# Side-chain swaps in a minibinder against a nuclear transport factor 2 family protein

A proline on an exposed strand marks the binding site of this bacterial nuclear transport factor 2 family protein. A helix bearing two neighboring histidines and the chain's long tail also contribute.

Target: MPGDEQAIQNLLHRYCELQDAADFVGVSELFRHATYRVQNGPTSRGYDEVLALKTHHDRKHADGSLRTKHVTTNTIIELGAMGRTASTRSYFLVLQATEVLPLQVVIAGRYLDTFERADGAWRFTDRLIVSELIGDLSQHIRDNPLTS

Starting minibinder, 94 residues: GEDYIIFPSGKILLGLKFPNKKVLEKLAEKVKKEVEKIMKKYGYKFKISIVYGRILYVEVPLKSKEKKEIEKAKKVVKEVAKKVKEIIKEYEKQ

Predicted complex (target, then binder):
């Protein structure tokens, strides 16, 4: 049976599935109650701002997906006092392959995340994205990240 | 499409992609100075960030959510975008 740590892990993995599928509505729902922050970059608050950022930032390919595999691993989970909050720090990798990009890691770094238990379920309250290893992002990020 | 989005929280996010890291590194100081000049001219607070080694973001808090203010802020960020794109184009012609 899933406990608190498994439920939190599932949220981390759910982000990966939704992101790879370019399901930006689903991603935005995950962060409805959260801040979504890029280190040294923009902060997006809640559903509407995350949706706007993802729709403009990430490159959706002809098959309707990002052509990526987001992988979150090396996760350290810390439950807060009284079991109502939690934090994680994880590695992330984004693999990608397209007709013009051989299978490779296009970016890697860390997620620093916080969570709260609300209405019997865990949810994100904050995500800080720390991008540390930058590869070829030409097929992942739109040529102009804020235009359609 | 536009180079910016308007956040419900009351800010505009302008994002501009440079051709590569080398161009960004060579132009970063000039671009930052021009953005600062334009923002000071119109009296806007702003935050500049560079992400992924090639994307310039400019976050501009709106002074209010009134339609007139939003239209003014749009014109200002369009001026910034035009200037930065001109700087990039001039560099690439050399």
């Amino acid at each position: 049976m899933p406990g608190d740590e498994q439920a939190i892990q599932n949220l981390l993995h759910r982000y990966c599935e939704l992101q790879d599928a370019a399901d930006f509505v689903g991603v935005s729902e995950l962060f409805r109650h959260a801040t979504y922050r890029v280190q040294n970059g923009p902060t997006s608050r809640g559903y509407d701002e995350v949706l706007a950022l993802k729709t403009h930032h990430d490159r959706k390919h002809a098959d309707g997906s990002l052509r990526t595999k987001h992988v979150t691993t090396n996760t350290i989970i810390e439950l807060g006092a009284m079991g109502r909050t939690a934090s994680t720090r994880s590695y992330f990798l984004v693999l990608q392959a397209t007709e013009v990009l051989p299978l490779q890691v296009v970016i890697a770094g860390r997620y620093l995340d916080t969570f709260e238990r609300a209405d019997g379920a865990w949810r994100f309250t904050d995500r800080l994205i720390v991008s540390e290893l930058i590869g070829d992002l030409s097929q992942h990020i739109r040529d102009n990240p804020l235009t359609s | 499409g536009e180079d910016y989005i308007i956040f419900p929280s009351g800010k505009i996010l302008l994002g501009l992609k440079f051709p590569n890291k080398k161009v960004l590194e060579k132009l970063a100081e000039k671009v930052k100075k021009e953005v600062e000049k334009i923002m000071k001219k119109y009296g806007y607070k702003f935050k500049i960030s560079i992400v992924y080694g090639r994307i310039l973001y400019v976050e501009v808090p709106l002074k209010s959510k009134e339609k007139k203010e939003i239209e003014k802020a749009k014109k200002v960020v369009k001026e910034v975008a035009k200037k930065v794109k001109e700087i990039i184009k001039e560099y690439e012609k050399q």

All structures and binding outcomes here are computed, and none is measured in an experiment.

That proline, P42, initially meets the binder's L13, Y57 and E59. The binder's first strand lies along the target helix carrying E49 and H56, while its Y52 rests among the target's I107, S131, L137 and I141. Each mutant is made from, and compared with, the incumbent, the leading design at that point.

## F7Y

What does a hydroxyl do on the binder's first strand?

F7Y is expected to enhance affinity. Phenylalanine lies against the target's E49; tyrosine keeps that contact and also hydrogen-bonds to the target's S44. Reaching this small polar partner probably explains the gain, and the mutant becomes the incumbent.

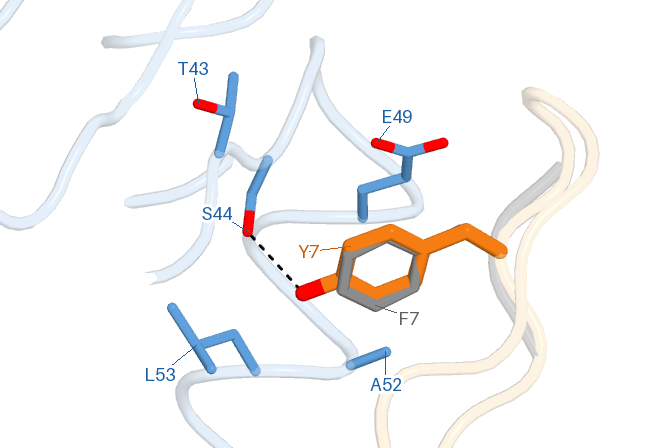
F7Y near the target's S44 and E49, with the old side chain gray, the new one orange and target residues blue. The close-ups each come from a single predicted structure, whose polar contacts are dashed; the text follows the consensus of the predictions, so the two can differ.

## K17I, I50Q and Y57F

What happens when three binder strands change together?

K17I, I50Q and Y57F leave predicted binding about level, so the incumbent stays. Position 17 trades the target's D143 for P145 and a backbone hydrogen bond with L146. F57 still touches the target's P42 and H57 but cannot hydrogen-bond to the histidine. Position 50 loses its faint contact with the target's N40. Gains and losses may be cancelling.

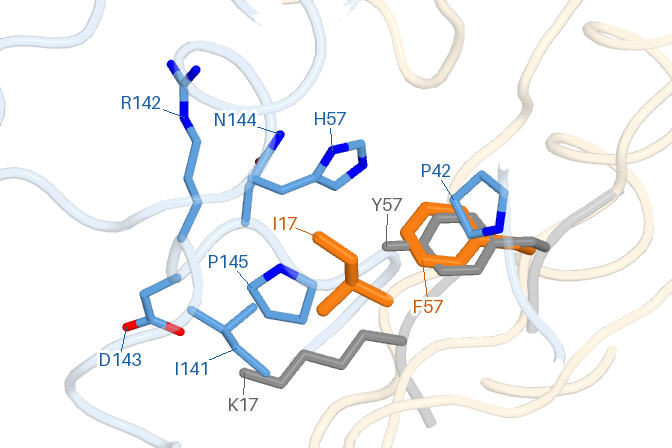
K17I and Y57F with the target's P42, H57 and I141 through P145.

## L13F, K17R and E59D

How do three chemically conservative swaps fare?

With L13F, K17R and E59D, predicted binding is far weaker. F13 meets the target's P42 as leucine did, and R17 adds a hydrogen bond to the target's R142 backbone. The shorter D59 no longer reaches P42, however, and the binder's Y7 loses packing against S44. No single swap can be blamed.

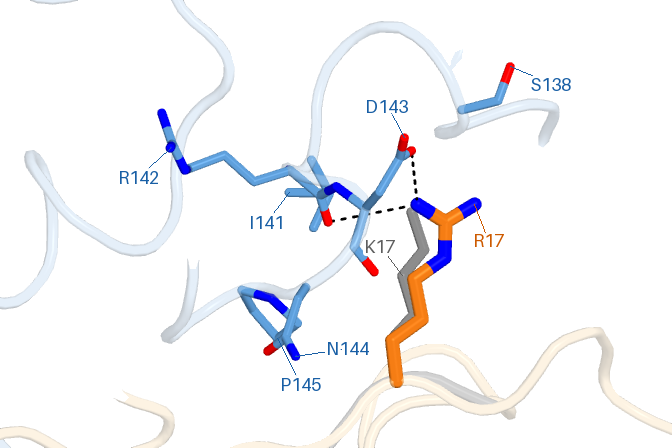
K17R beside the target's R142, D143 and N144.

## I50Q and Y52L

What follows from a polar residue at 50 and a smaller one at 52?

I50Q with Y52L is predicted to bind worse. In this binder loop, leucine retains the target's L137 and I141 but gives up I107 and S131, which the tyrosine ring reached. Position 50 only grazes the target's N40 either way. The reduced coverage might matter, but its effect is not isolated.

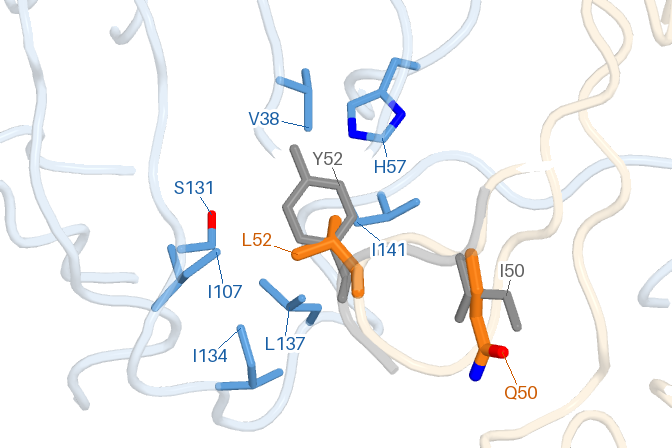
Y52L and I50Q, with target residues including I107, S131, L137 and I141.

## K11R

Does it matter which basic residue occupies position 11?

K11R is expected to reduce affinity. On the binder's second strand, arginine preserves lysine's hydrogen bond to the target's T43 backbone and adds a salt bridge with E49. It also approaches the target's positive R45, while the binder's Y7 and E59 lose packing against S44 and P42. Repulsion and disturbed neighbors plausibly outweigh the new bridge.

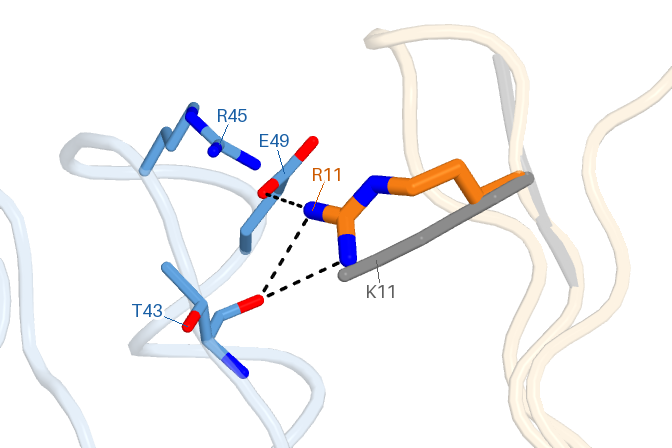
R11 replacing K11 near the target's T43, R45 and E49.

## I50Q

What does this third-strand swap do alone?

I50Q is strongly disfavored by the calculation. Both side chains merely brush the target's N40, and the binder's Y52 loses touch with S131. These contacts hardly explain so large a drop; isoleucine may support the binder's own fold. The earlier loss with Y52L therefore cannot be pinned on leucine.

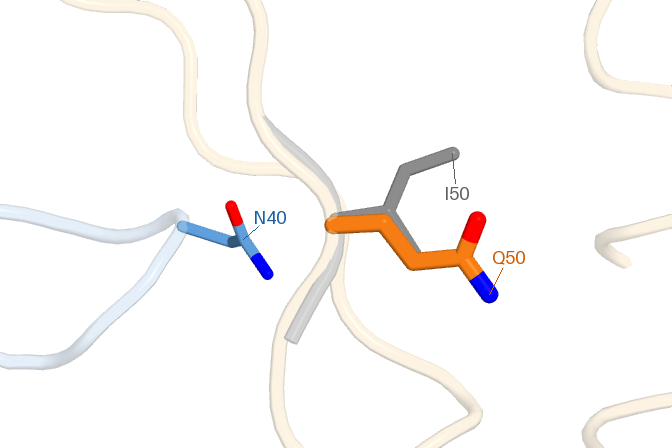
I50Q beside the target's N40.

## P8R and Y52W

How do larger residues in two binder loops behave?

P8R with Y52W is predicted to bind far worse. Before the swaps, P8 touches the target's E49 and Y52 covers the patch around I107. Afterward the model cannot place the binder reliably, so new contacts are unknown. Lost loop rigidity or crowding by tryptophan could be responsible.

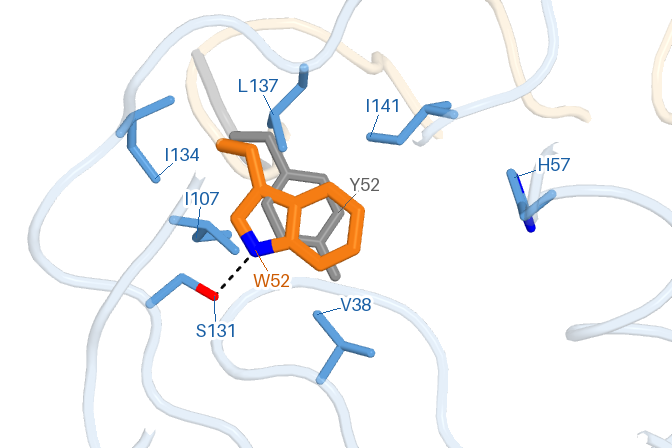
Y52W with target residues including I107, I134 and L137.

## G1E, Y7H and Y57L

What comes of adding a terminal acid and replacing two tyrosines?

G1E, Y7H and Y57L are expected to reduce affinity sharply. E1 forms a salt bridge with the target's R142, which glycine could not, and H7 keeps the bond to S44. L57 touches the target's G41 and P42 but leaves H57. The binder's S9 and K11 also lose hydrogen bonds to E49 and T43, suggesting that this edge of the interface loosens.

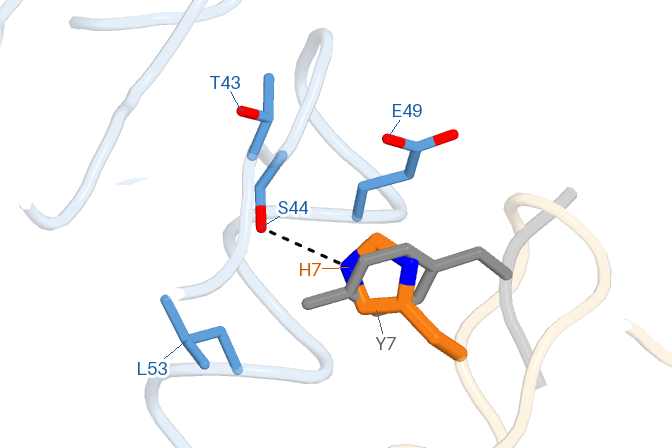
Y7H among the target's T43, S44, E49 and L53.

## K17I and Y57F

How does this pair perform with I50 left in place?

With K17I and Y57F, predicted binding is stronger, and both are carried forward. I17 leaves the target's D143 to lie against I141 and N144, with a backbone hydrogen bond to the latter. F57 retains the target's P42 and H57 without tyrosine's hydrogen bond. Nonpolar packing may suit these spots, though the credit is shared. I50Q apparently masked this benefit earlier.

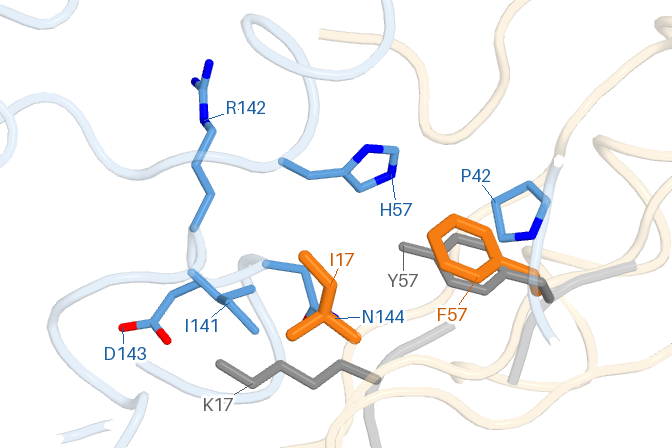
K17I and Y57F near the target's P42, H57, I141 and N144.

## G15E, R54I and I88V

What happens when a glycine becomes acidic and two other residues shrink?

G15E, R54I and I88V together are favored by the calculation and give a new incumbent. On the second strand, glycine scarcely reaches the target's H57, whereas E15 hydrogen-bonds to H56 and H57 and forms a salt bridge with R142. I54 gives up arginine's contact with the target's S138, and helical position 88 remains marginal. The binder's L16 and F18 now meet L146. A carboxylate suits histidine and arginine partners, but its contribution is not isolated.

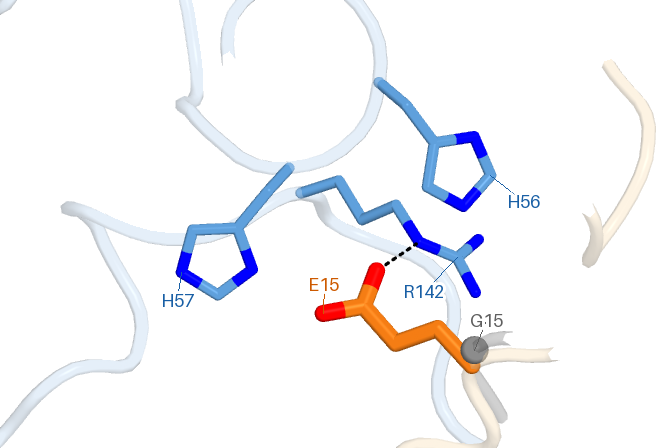
G15E with the target's H56, H57 and R142.

## E15Y, F57Y and V88I

What if position 15 turns aromatic while 57 and 88 revert?

E15Y, F57Y and V88I make predicted binding much weaker. Y15 rests against both target histidines but loses glutamate's hydrogen bonds and its bridge to R142. Y57 regains the bond to the target's H57, and I88 touches L146, while the binder's I17 and F18 lose contacts with the tail. Loss of the polar network is a plausible contributor.

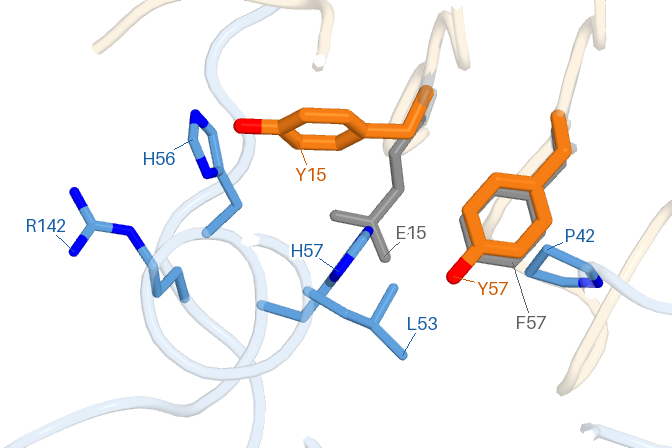
E15Y and F57Y near the target's P42, H56, H57 and R142.

## F18N, I50K and K89I

What does redistributing polar and nonpolar side chains do?

The mutant carrying F18N, I50K and K89I is predicted to bind worse. In a binder loop, N18 still meets the target's L146 but offers less nonpolar surface than phenylalanine, and neighboring P19 leaves T147. K50 skims the target's N40 as before, while I89 makes only slight new contact with the tail. Poorer packing on the tail or within the binder may be responsible.

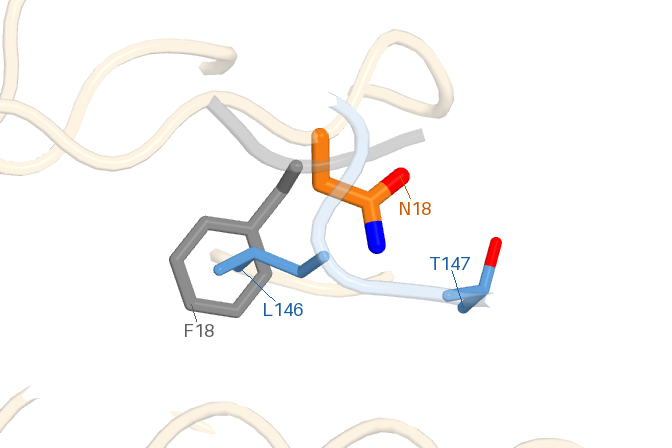
F18N beside the target's L146 and T147.

## I17E

How does an acid behave at position 17?

I17E is disfavored by the calculation. Isoleucine contacts the target's I141, R142 and N144; glutamate shifts toward N144 and P145, with a backbone bond to L146. The binder's E15 also loses its links to R142. Isoleucine may help hold the tail where E15 can reach it.

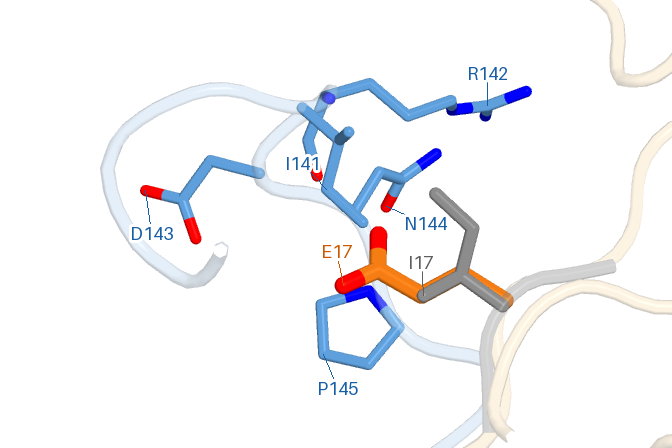
I17E alongside the target's I141 through P145.

## Y7F, Y52F and V88I

What follows from removing two hydroxyls and enlarging position 88?

Y7F, Y52F and V88I are expected to reduce affinity. F7 keeps the target's E49 but loses S44. F52 covers the same target residues as tyrosine, and I88 sits more firmly against L146 and T147. The missing S44 bond is the likeliest cause, given the earlier result for F7Y alone.

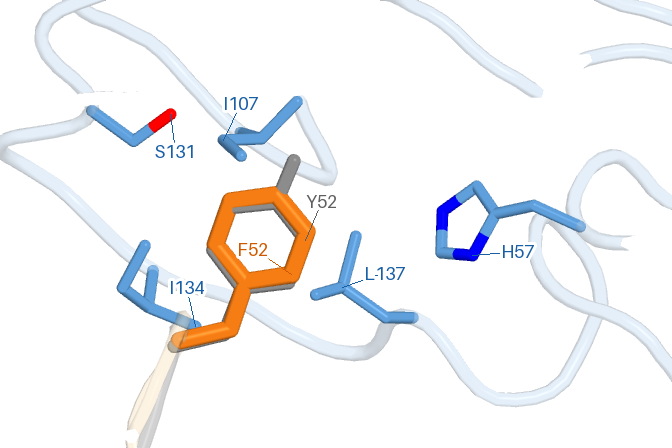
Y52F among the target's I107, S131, I134 and L137.

## Y7D, F57Y and V88L

How does aspartate at 7 fare alongside swaps at 57 and 88?

With Y7D, F57Y and V88L, predicted binding is far weaker. D7 loses the target's S44 and brings negative charge close to E49. Y57 keeps the target's P42, which the binder's E59 leaves, and L88 gains packing against L146. Repulsion at position 7 probably contributes.

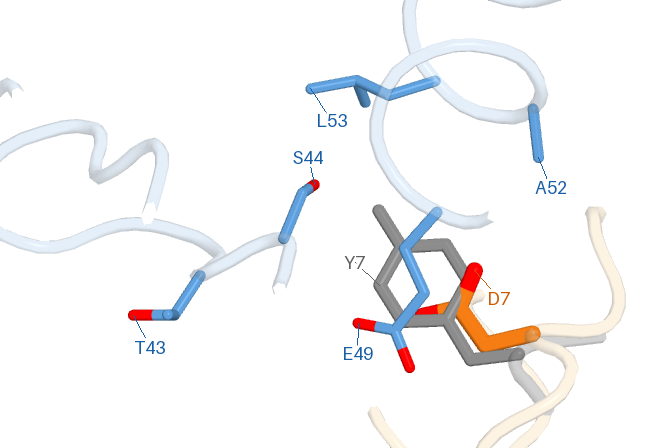
Y7D near the target's S44 and E49.

## The final design

The best design overall carries F7Y, G15E, K17I, R54I, Y57F and I88V. It is predicted to bind far better than the start, with a confidently modelled interface.

Final sequence: GEDYIIYPSGKILLELIFPNKKVLEKLAEKVKKEVEKIMKKYGYKFKISIVYGIILFVEVPLKSKEKKEIEKAKKVVKEVAKKVKEIVKEYEKQ

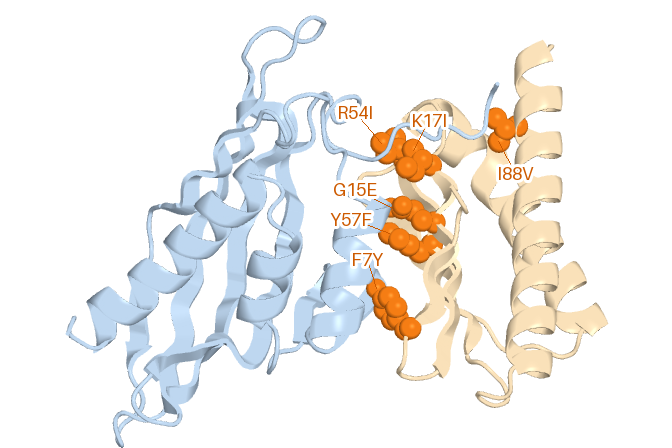
The final complex, with the target pale blue, the binder pale orange and side chains that differ from the start as orange spheres.

## What this target wants

The predictions favor tyrosine at binder position 7, bonding to the target's S44, with S9 and K11 securing E49 and the T43 backbone. They favor isoleucine at 17 against the target's tail and, on evidence from combined swaps, glutamate at 15 between H56, H57 and R142. The favored design also uses broad nonpolar contact: L13 and F57 on P42, L16 and F18 on L146, and an aromatic ring at 52 near I107 and L137.

The calculation argues against arginine at 11, glutamate at 17 and probably an acid at 7 beside the target's E49. It also favors keeping isoleucine at 50, even though that residue hardly meets the target.